A phenylalanine sits on a strand at the edge of the target's sheet, next to a helix bearing lysine, arginine and asparagine. This is the site on a ubiquitin-like protein from Microsporidia that a 77-residue minibinder is modelled against. All structures and binding effects here are computed, so experiments might tell a different story.

Target: MGSSDSGNESKTNEGTLQATASKKMPLKLVDQDGTMLVFNVKVNTTFKKILDAFSRNVGKNSSEFRLLFNGKNIDPGKTPNDFGFEGNEELEVVTSQVGGSSW

Starting binder: SPKIYIDKAERYEEGGRVKYQLIFTSDDEDIPAATFIADSEKSFRRIKANHIRMLEEQIREGPSERLRESLRLIEAL

Predicted complex (target, then binder):
Amino acid sequence: MGSSDSGNESKTNEGTLQATASKKMPLKLVDQDGTMLVFNVKVNTTFKKILDAFSRNVGKNSSEFRLLFNGKNIDPGKTPNDFGFEGNEELEVVTSQVGGSSW
Amino acid sequence: SPKIYIDKAERYEEGGRVKYQLIFTSDDEDIPAATFIADSEKSFRRIKANHIRMLEEQIREGPSERLRESLRLIEAL
Repeated sequence: MGSSDSGNESKTNEGTLQATASKKMPLKLVDQDGTMLVFNVKVNTTFKKILDAFSRNVGKNSSEFRLLFNGKNIDPGKTPNDFGFEGNEELEVVTSQVGGSSW
Repeated sequence: SPKIYIDKAERYEEGGRVKYQLIFTSDDEDIPAATFIADSEKSFRRIKANHIRMLEEQIREGPSERLRESLRLIEAL
């Protein structure tokens, strides 16, 4: 009986992901043209999904954009929970730089 | 592909300035509701034009009463 292997972790993990993990918060996205959209998102919604929704609303592909928070790039695979967001944070939507200036 | 609807489209005055509020929703439960608030006619016209185009395309692919109502709401502004 020297094992610290407890089979209870999977049970706890499943029970924790219920309703409390799906709370929603407002996040503000502002692009360089001054368009502001406020999304009500779950703490585990990826920034990729949020940027996809923004891009659809402005008629562009999300690959044309990237997100900044406090001037720093956000990995689109991350979530508000990864940053400890509590609601009403403001993200900047900027165009992706693809290559240099064309001749 | 998820559809984008408009559930509210309102022009109002606040503090002597004209403002617009639009609420966008989707039939994909993983796409959160979005609220657009503008006090710039330029920003509003860009969003309006894009959404009219998207709604007309969505109606052509699969007409529905909710899509037609969405179009009527934003066209009235």

The binder's third strand pairs with target Val38 and Asn40, beside Phe39, while its first helix meets target Arg56 and Asn57. Each trial makes substitutions in the binder and is compared with the baseline, the best design so far.

Trial 1. What does Thr35→Asp do in the third strand?

Result: Predicted affinity is lower. The backbone hydrogen bond to target Val38 persists, so the contacts leave the loss unexplained, though aspartate generally suits strands poorly.

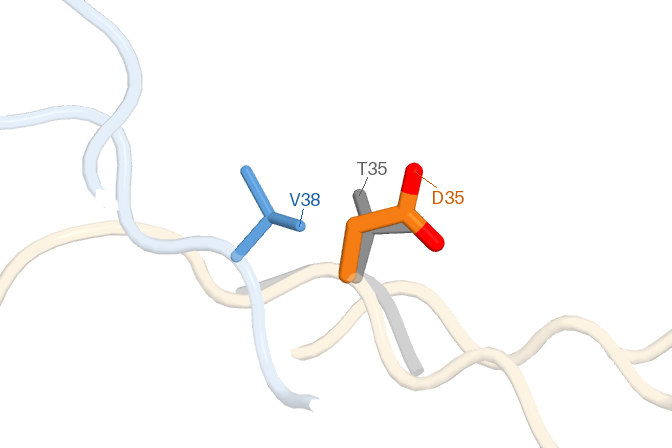
Thr35→Asp beside target Val38, with the old side chain gray, the new one orange and target residues blue. Throughout, dashed lines are the polar contacts of just the one model drawn; some don't hold up in repeat predictions, and the text doesn't count them.

Trial 2. How does Ala34→Thr + Ser43→Ala fare?

Result: The pair is predicted to destabilize the complex greatly. Strand residue 34 still rests on target Phe39 and adds Leu37, while helix residue 43 loses its faint contact with target Thr35. Threonine may fit awkwardly here, but either substitution could be responsible.

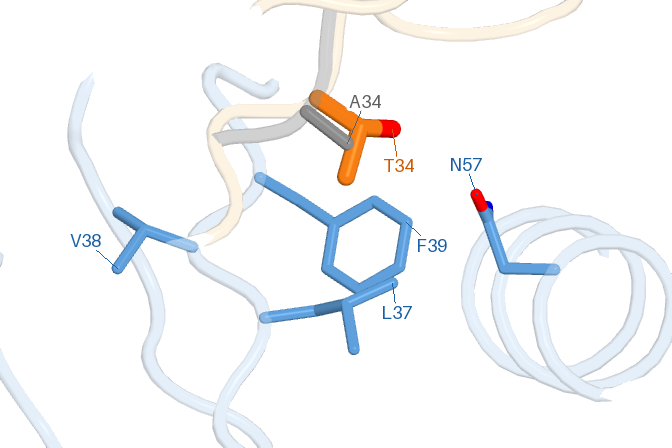
Ala34→Thr with target Leu37, Val38, Phe39 and Asn57.

Trial 3. What happens with Ala34→Thr + Glu75→Lys?

Result: Predicted affinity is lower. Thr34 again meets target Leu37 and Phe39, and binder Ile4 loses target Arg56. Position 75, in the second helix, makes no lasting contact either way, so suspicion falls on Thr34.

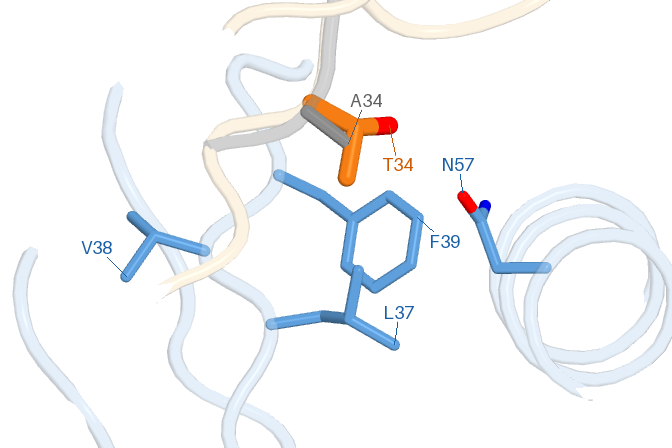
Ala34→Thr near target Leu37, Val38, Phe39 and Asn57.

Trial 4. What is the effect of Phe24→Ser + Ser43→Leu?

Result: Predicted affinity is higher, and this becomes the baseline. Leu43 lies against target Thr35, which serine only grazed, plausibly adding nonpolar contact. In the second strand, residue 24 stops brushing target Leu37 but still skims Asn57.

Binder Pro2 gains a hydrogen bond to target Arg56, Asp28 a salt bridge to Lys49, and Asp30 a backbone bond to Lys42, while binder Pro32 leaves Phe39 and Val41. Neither substitution can be credited alone.

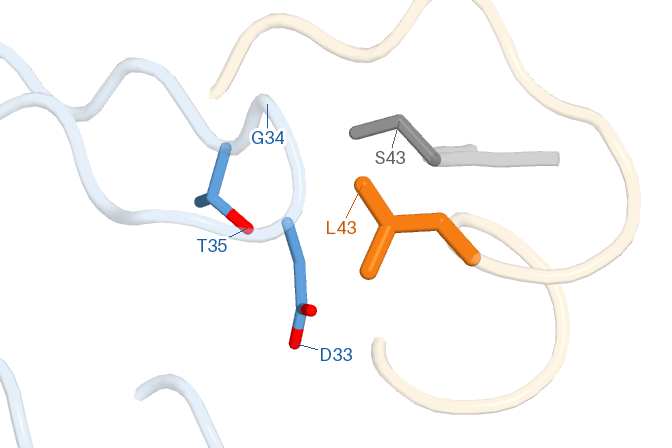
Ser43→Leu with target Asp33, Gly34 and Thr35.

Trial 5. How does the strand respond to Thr35→Val?

Result: Predicted affinity is much lower. The backbone bond to target Val38 holds, but binder Asp30 loses its backbone bond to Lys42 and binder Ile31 leaves Val41. Why so similar a side chain would disturb this loop is unclear.

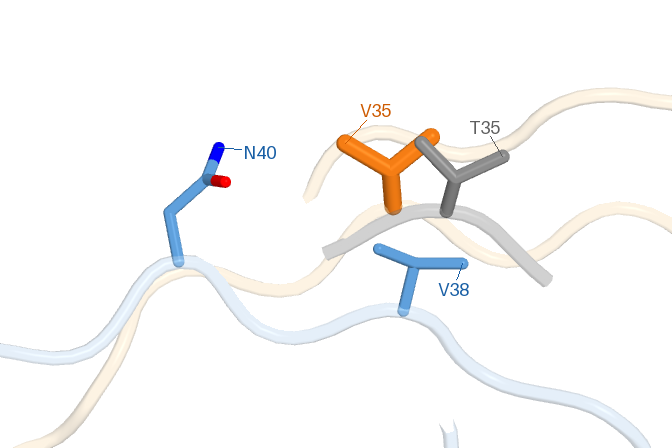
Thr35→Val with target Val38 and Asn40.

Trial 6. What follows from Ile31→Phe + Asn50→Val?

Result: Together they are predicted to destabilize the complex. Loop residue Ile31 nestled among target Phe39, Val41, Thr45, Lys49 and Ile50. Phenylalanine lies on Asp52 and Ala53 instead, perhaps too bulky for that pocket, and binder Asp28 and Asp30 lose polar contacts. In the helix, Val50 touches target Val58 and Gly59 but cannot replace asparagine's hydrogen bonds to the Arg56 and Asn57 backbone.

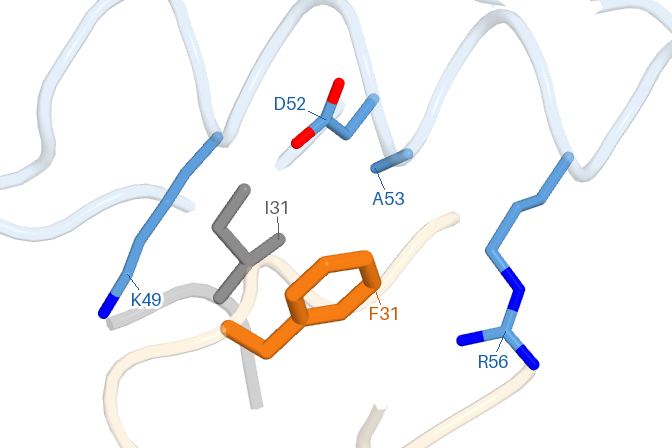
Ile31→Phe with target Lys49, Asp52, Ala53 and Arg56, the old binder overlaid on the new pose.

Trial 7. What about Ala38→Ile + His51→Gln?

Result: Predicted affinity is far lower. Strand residue 38, previously clear of the target, now grazes its Thr35. Helix residue 51 keeps a hydrogen bond to target Asn57 and adds one to its backbone, but loses histidine's packing. Binder Pro32 gains packing, while the three bonds gained in trial 4 vanish, suggesting that the binder shifts.

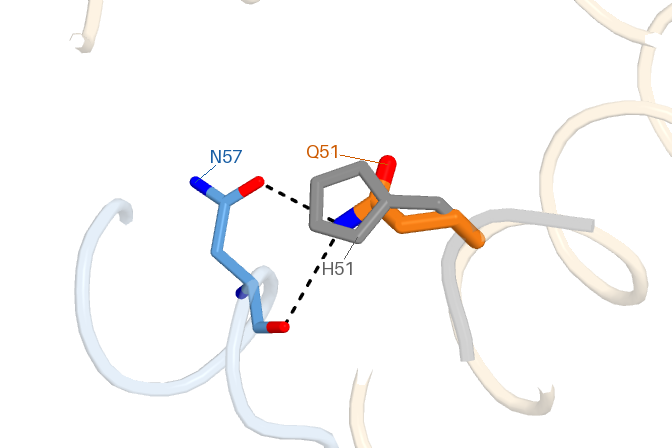
His51→Gln beside target Asn57.

Trial 8. What does Ala33→Ile do in the third strand?

Result: It is predicted to destabilize the complex strongly. Backbone pairing with target Asn40 remains and binder Asn50 gains contact with Val58, but binder Asp30 loses its backbone bonds to Lys42 and Thr45 and its packing on Lys49. The branched side chain may fit poorly beside the loop.

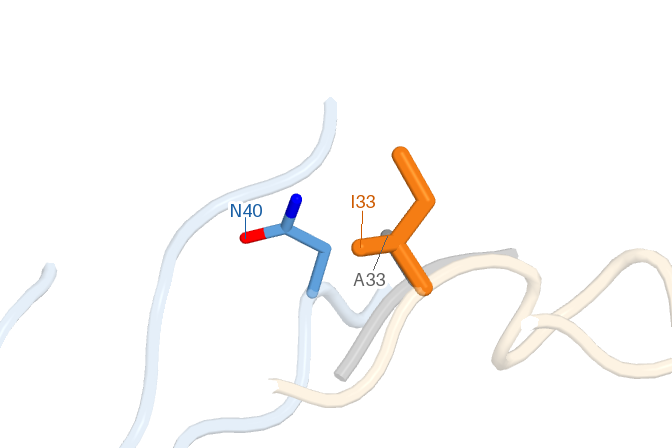
Ala33→Ile beside target Asn40.

Trial 9. How does Glu29→Gln + Leu43→Arg compare?

Result: Predicted affinity is much lower. Arg43 hydrogen-bonds to the backbone of target Asp33 and lies along Gly34 and Thr35, and binder Ser24 and Pro32 also gain contacts. However, loop residue 29 loses its light contact with target Lys24 and Lys42, and the salt bridges from binder Asp28 to Lys49 and Asp30 to Lys42 break. Removing negative charge near these lysines may contribute.

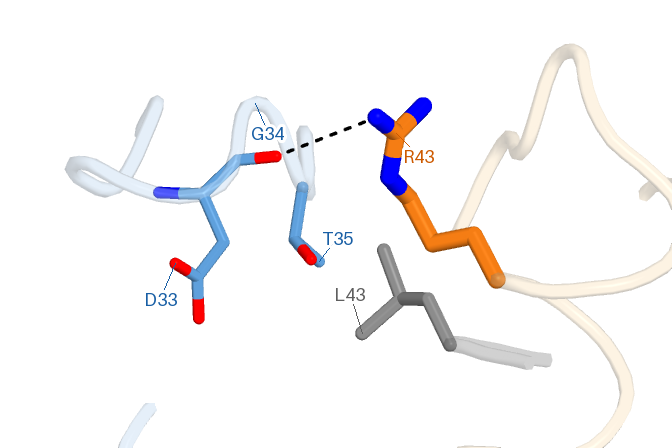
Leu43→Arg with target Asp33, Gly34 and Thr35.

Trial 10. What comes of Ile31→Ser + Ala34→Ile?

Result: A large drop in affinity is predicted. Small, polar Ser31 merely brushes target Lys49, vacating the pocket, and binder Asp30 loses its backbone bonds to Lys42 and Thr45. Ile34 touches target Phe39, as alanine did. The empty pocket is a likely cause, though Ile34 may share the blame.

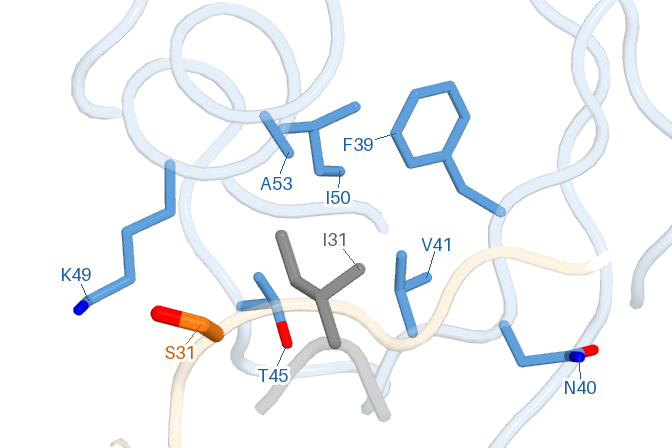
Ile31→Ser with target Phe39, Asn40, Val41, Thr45, Lys49, Ile50 and Ala53.

Trial 11. What does Pro32→Asn do at the start of the third strand?

Result: It is predicted to stabilize the complex and joins the baseline. Asn32 keeps proline's contact with target Lys24 and adds backbone and side-chain hydrogen bonds to Asn40. Proline lacks a backbone NH, so replacing it plausibly extends the strand pairing. Binder Glu29 also gains a bond to target Lys24, while Asp30 loses one to Thr45.

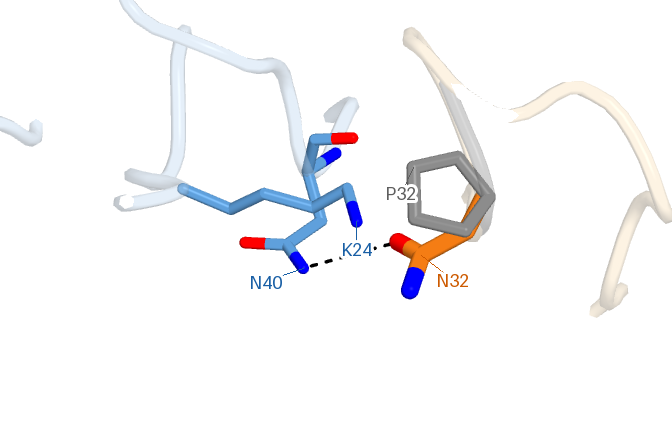
Pro32→Asn with target Lys24 and Asn40.

Trial 12. How does Thr25→Ser + Thr35→Val fare?

Result: Predicted affinity is higher, and both are carried forward. Position 25, in the second strand, has no lasting target contact before or after, and position 35 keeps its backbone bond to target Val38. The contacts explain neither the gain nor the contrast with trial 5, where Val35 had a different background.

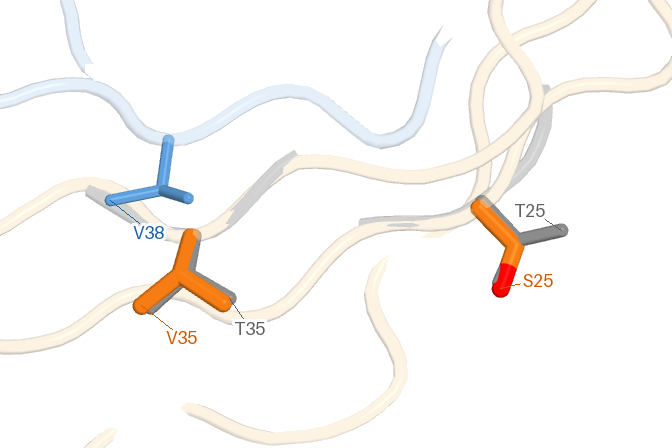
Thr35→Val + Thr25→Ser, with target Val38.

Trial 13. What happens with Ala33→Ile + Ala38→Ile?

Result: The pair is predicted to destabilize the complex severely. Ile33 keeps the backbone bond to target Asn40, and residue 38 grazes target Thr35 instead of Gly34. Binder Phe36 moves from target Thr35 to Asn57, suggesting that the added bulk reseats the strand.

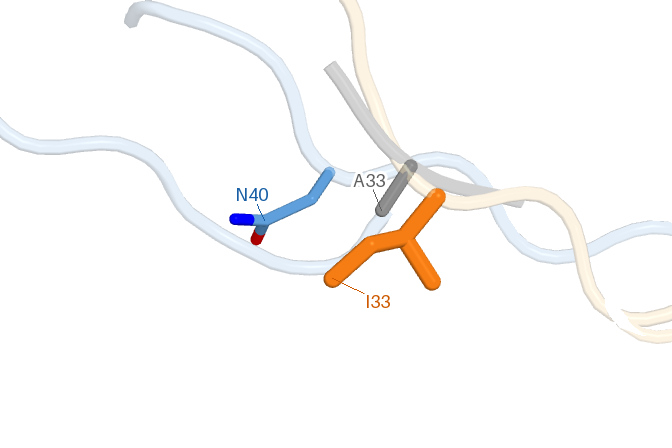
Ala33→Ile next to target Asn40.

Trial 14. And Ala34→Thr + Ala38→Ile?

Result: Predicted affinity is far lower. Thr34 stays on target Phe39, Ile38 skims target Thr35, and binder Phe36 reaches Asn57. Binder Asn32 loses its side-chain bond to target Asn40. Crowding is plausible, although neither substitution is tested alone.

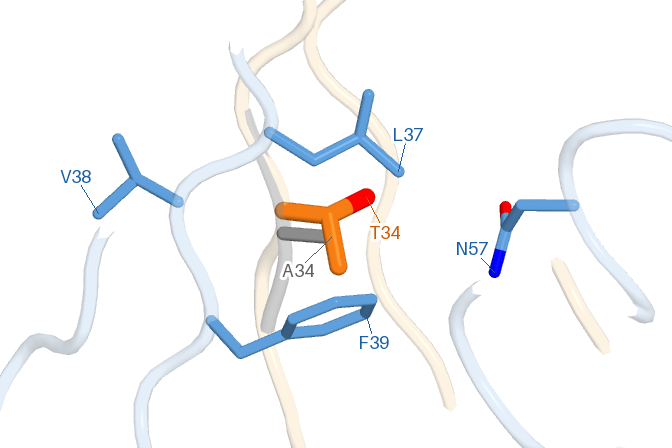
Ala34→Thr alongside target Leu37, Val38, Phe39 and Asn57.

Trial 15. What is the effect of Ala33→Ile + Leu43→Ala?

Result: Predicted affinity is lower. Ile33 preserves the backbone pairing with target Asn40, while Ala43 hardly reaches target Thr35, which leucine covered. Both may contribute, though the contacts do not explain why the loss is milder than in trial 8.

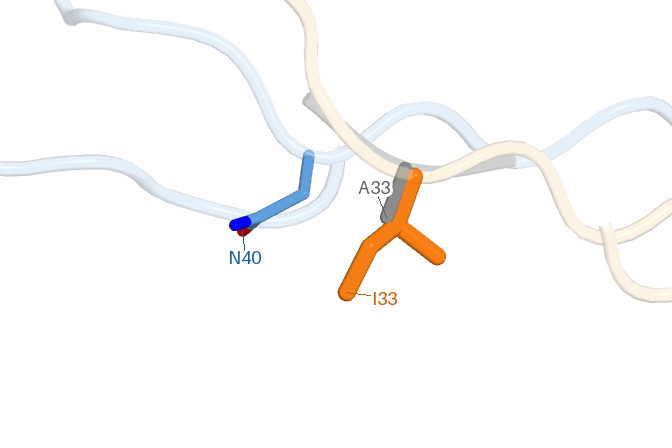
Ala33→Ile with target Asn40.

Trial 16. What does the reversal Val35→Thr do?

Result: Predicted affinity is essentially unchanged, and the baseline keeps valine. Both residues make the backbone bond to target Val38. This suggests that Ser25 supplied the gain in trial 12, perhaps by acting within the binder.

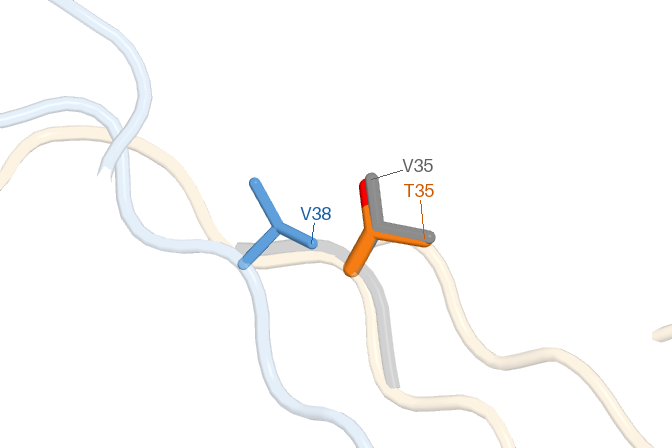
Val35→Thr beside target Val38.

The best design is that of trial 12, carrying Phe24→Ser + Thr25→Ser + Pro32→Asn + Thr35→Val + Ser43→Leu. Its interface is modelled with confidence, and its predicted affinity is much higher than the starting binder's.

Final binder: SPKIYIDKAERYEEGGRVKYQLISSSDDEDINAAVFIADSEKLFRRIKANHIRMLEEQIREGPSERLRESLRLIEAL

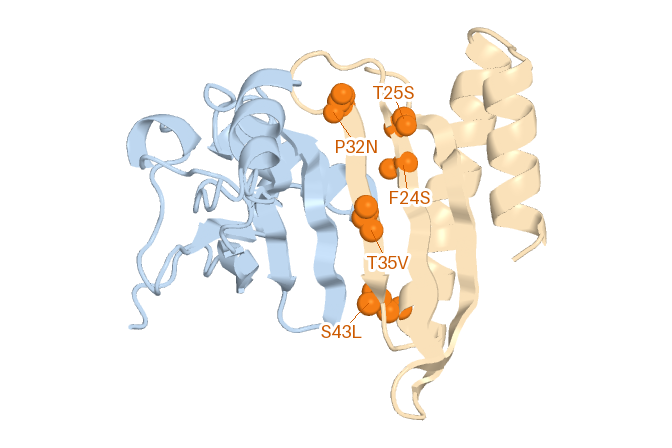
The final complex, with the target pale blue, the binder pale orange and side chains that differ from the start as orange spheres.

The predictions favor a binder strand that pairs with target Met36, Val38 and Asn40, beginning with a hydrogen-bonding asparagine at binder position 32. They favor small alanines at 33, 34 and 38, although only 33 was tested alone. Position 35 accepts threonine or, in the final background, valine.

Ahead of the strand, the predictions favor Ile31 in the pocket beside target Phe39, and acidic residues at 28 to 30 facing target Lys42 and Lys49. In the binder's helix, they favor Leu43 against target Thr35, Asn50 bonding to the backbone of target Arg56 and Asn57, and His51 meeting Asn57. Serines at binder positions 24 and 25 accompany predicted gains with little direct contact.

By these predictions, the things to avoid are branched side chains in place of the strand alanines, aspartate at 35, an aromatic or small polar residue at 31, and new contacts that cost the acidic loop its hold on the target's lysines.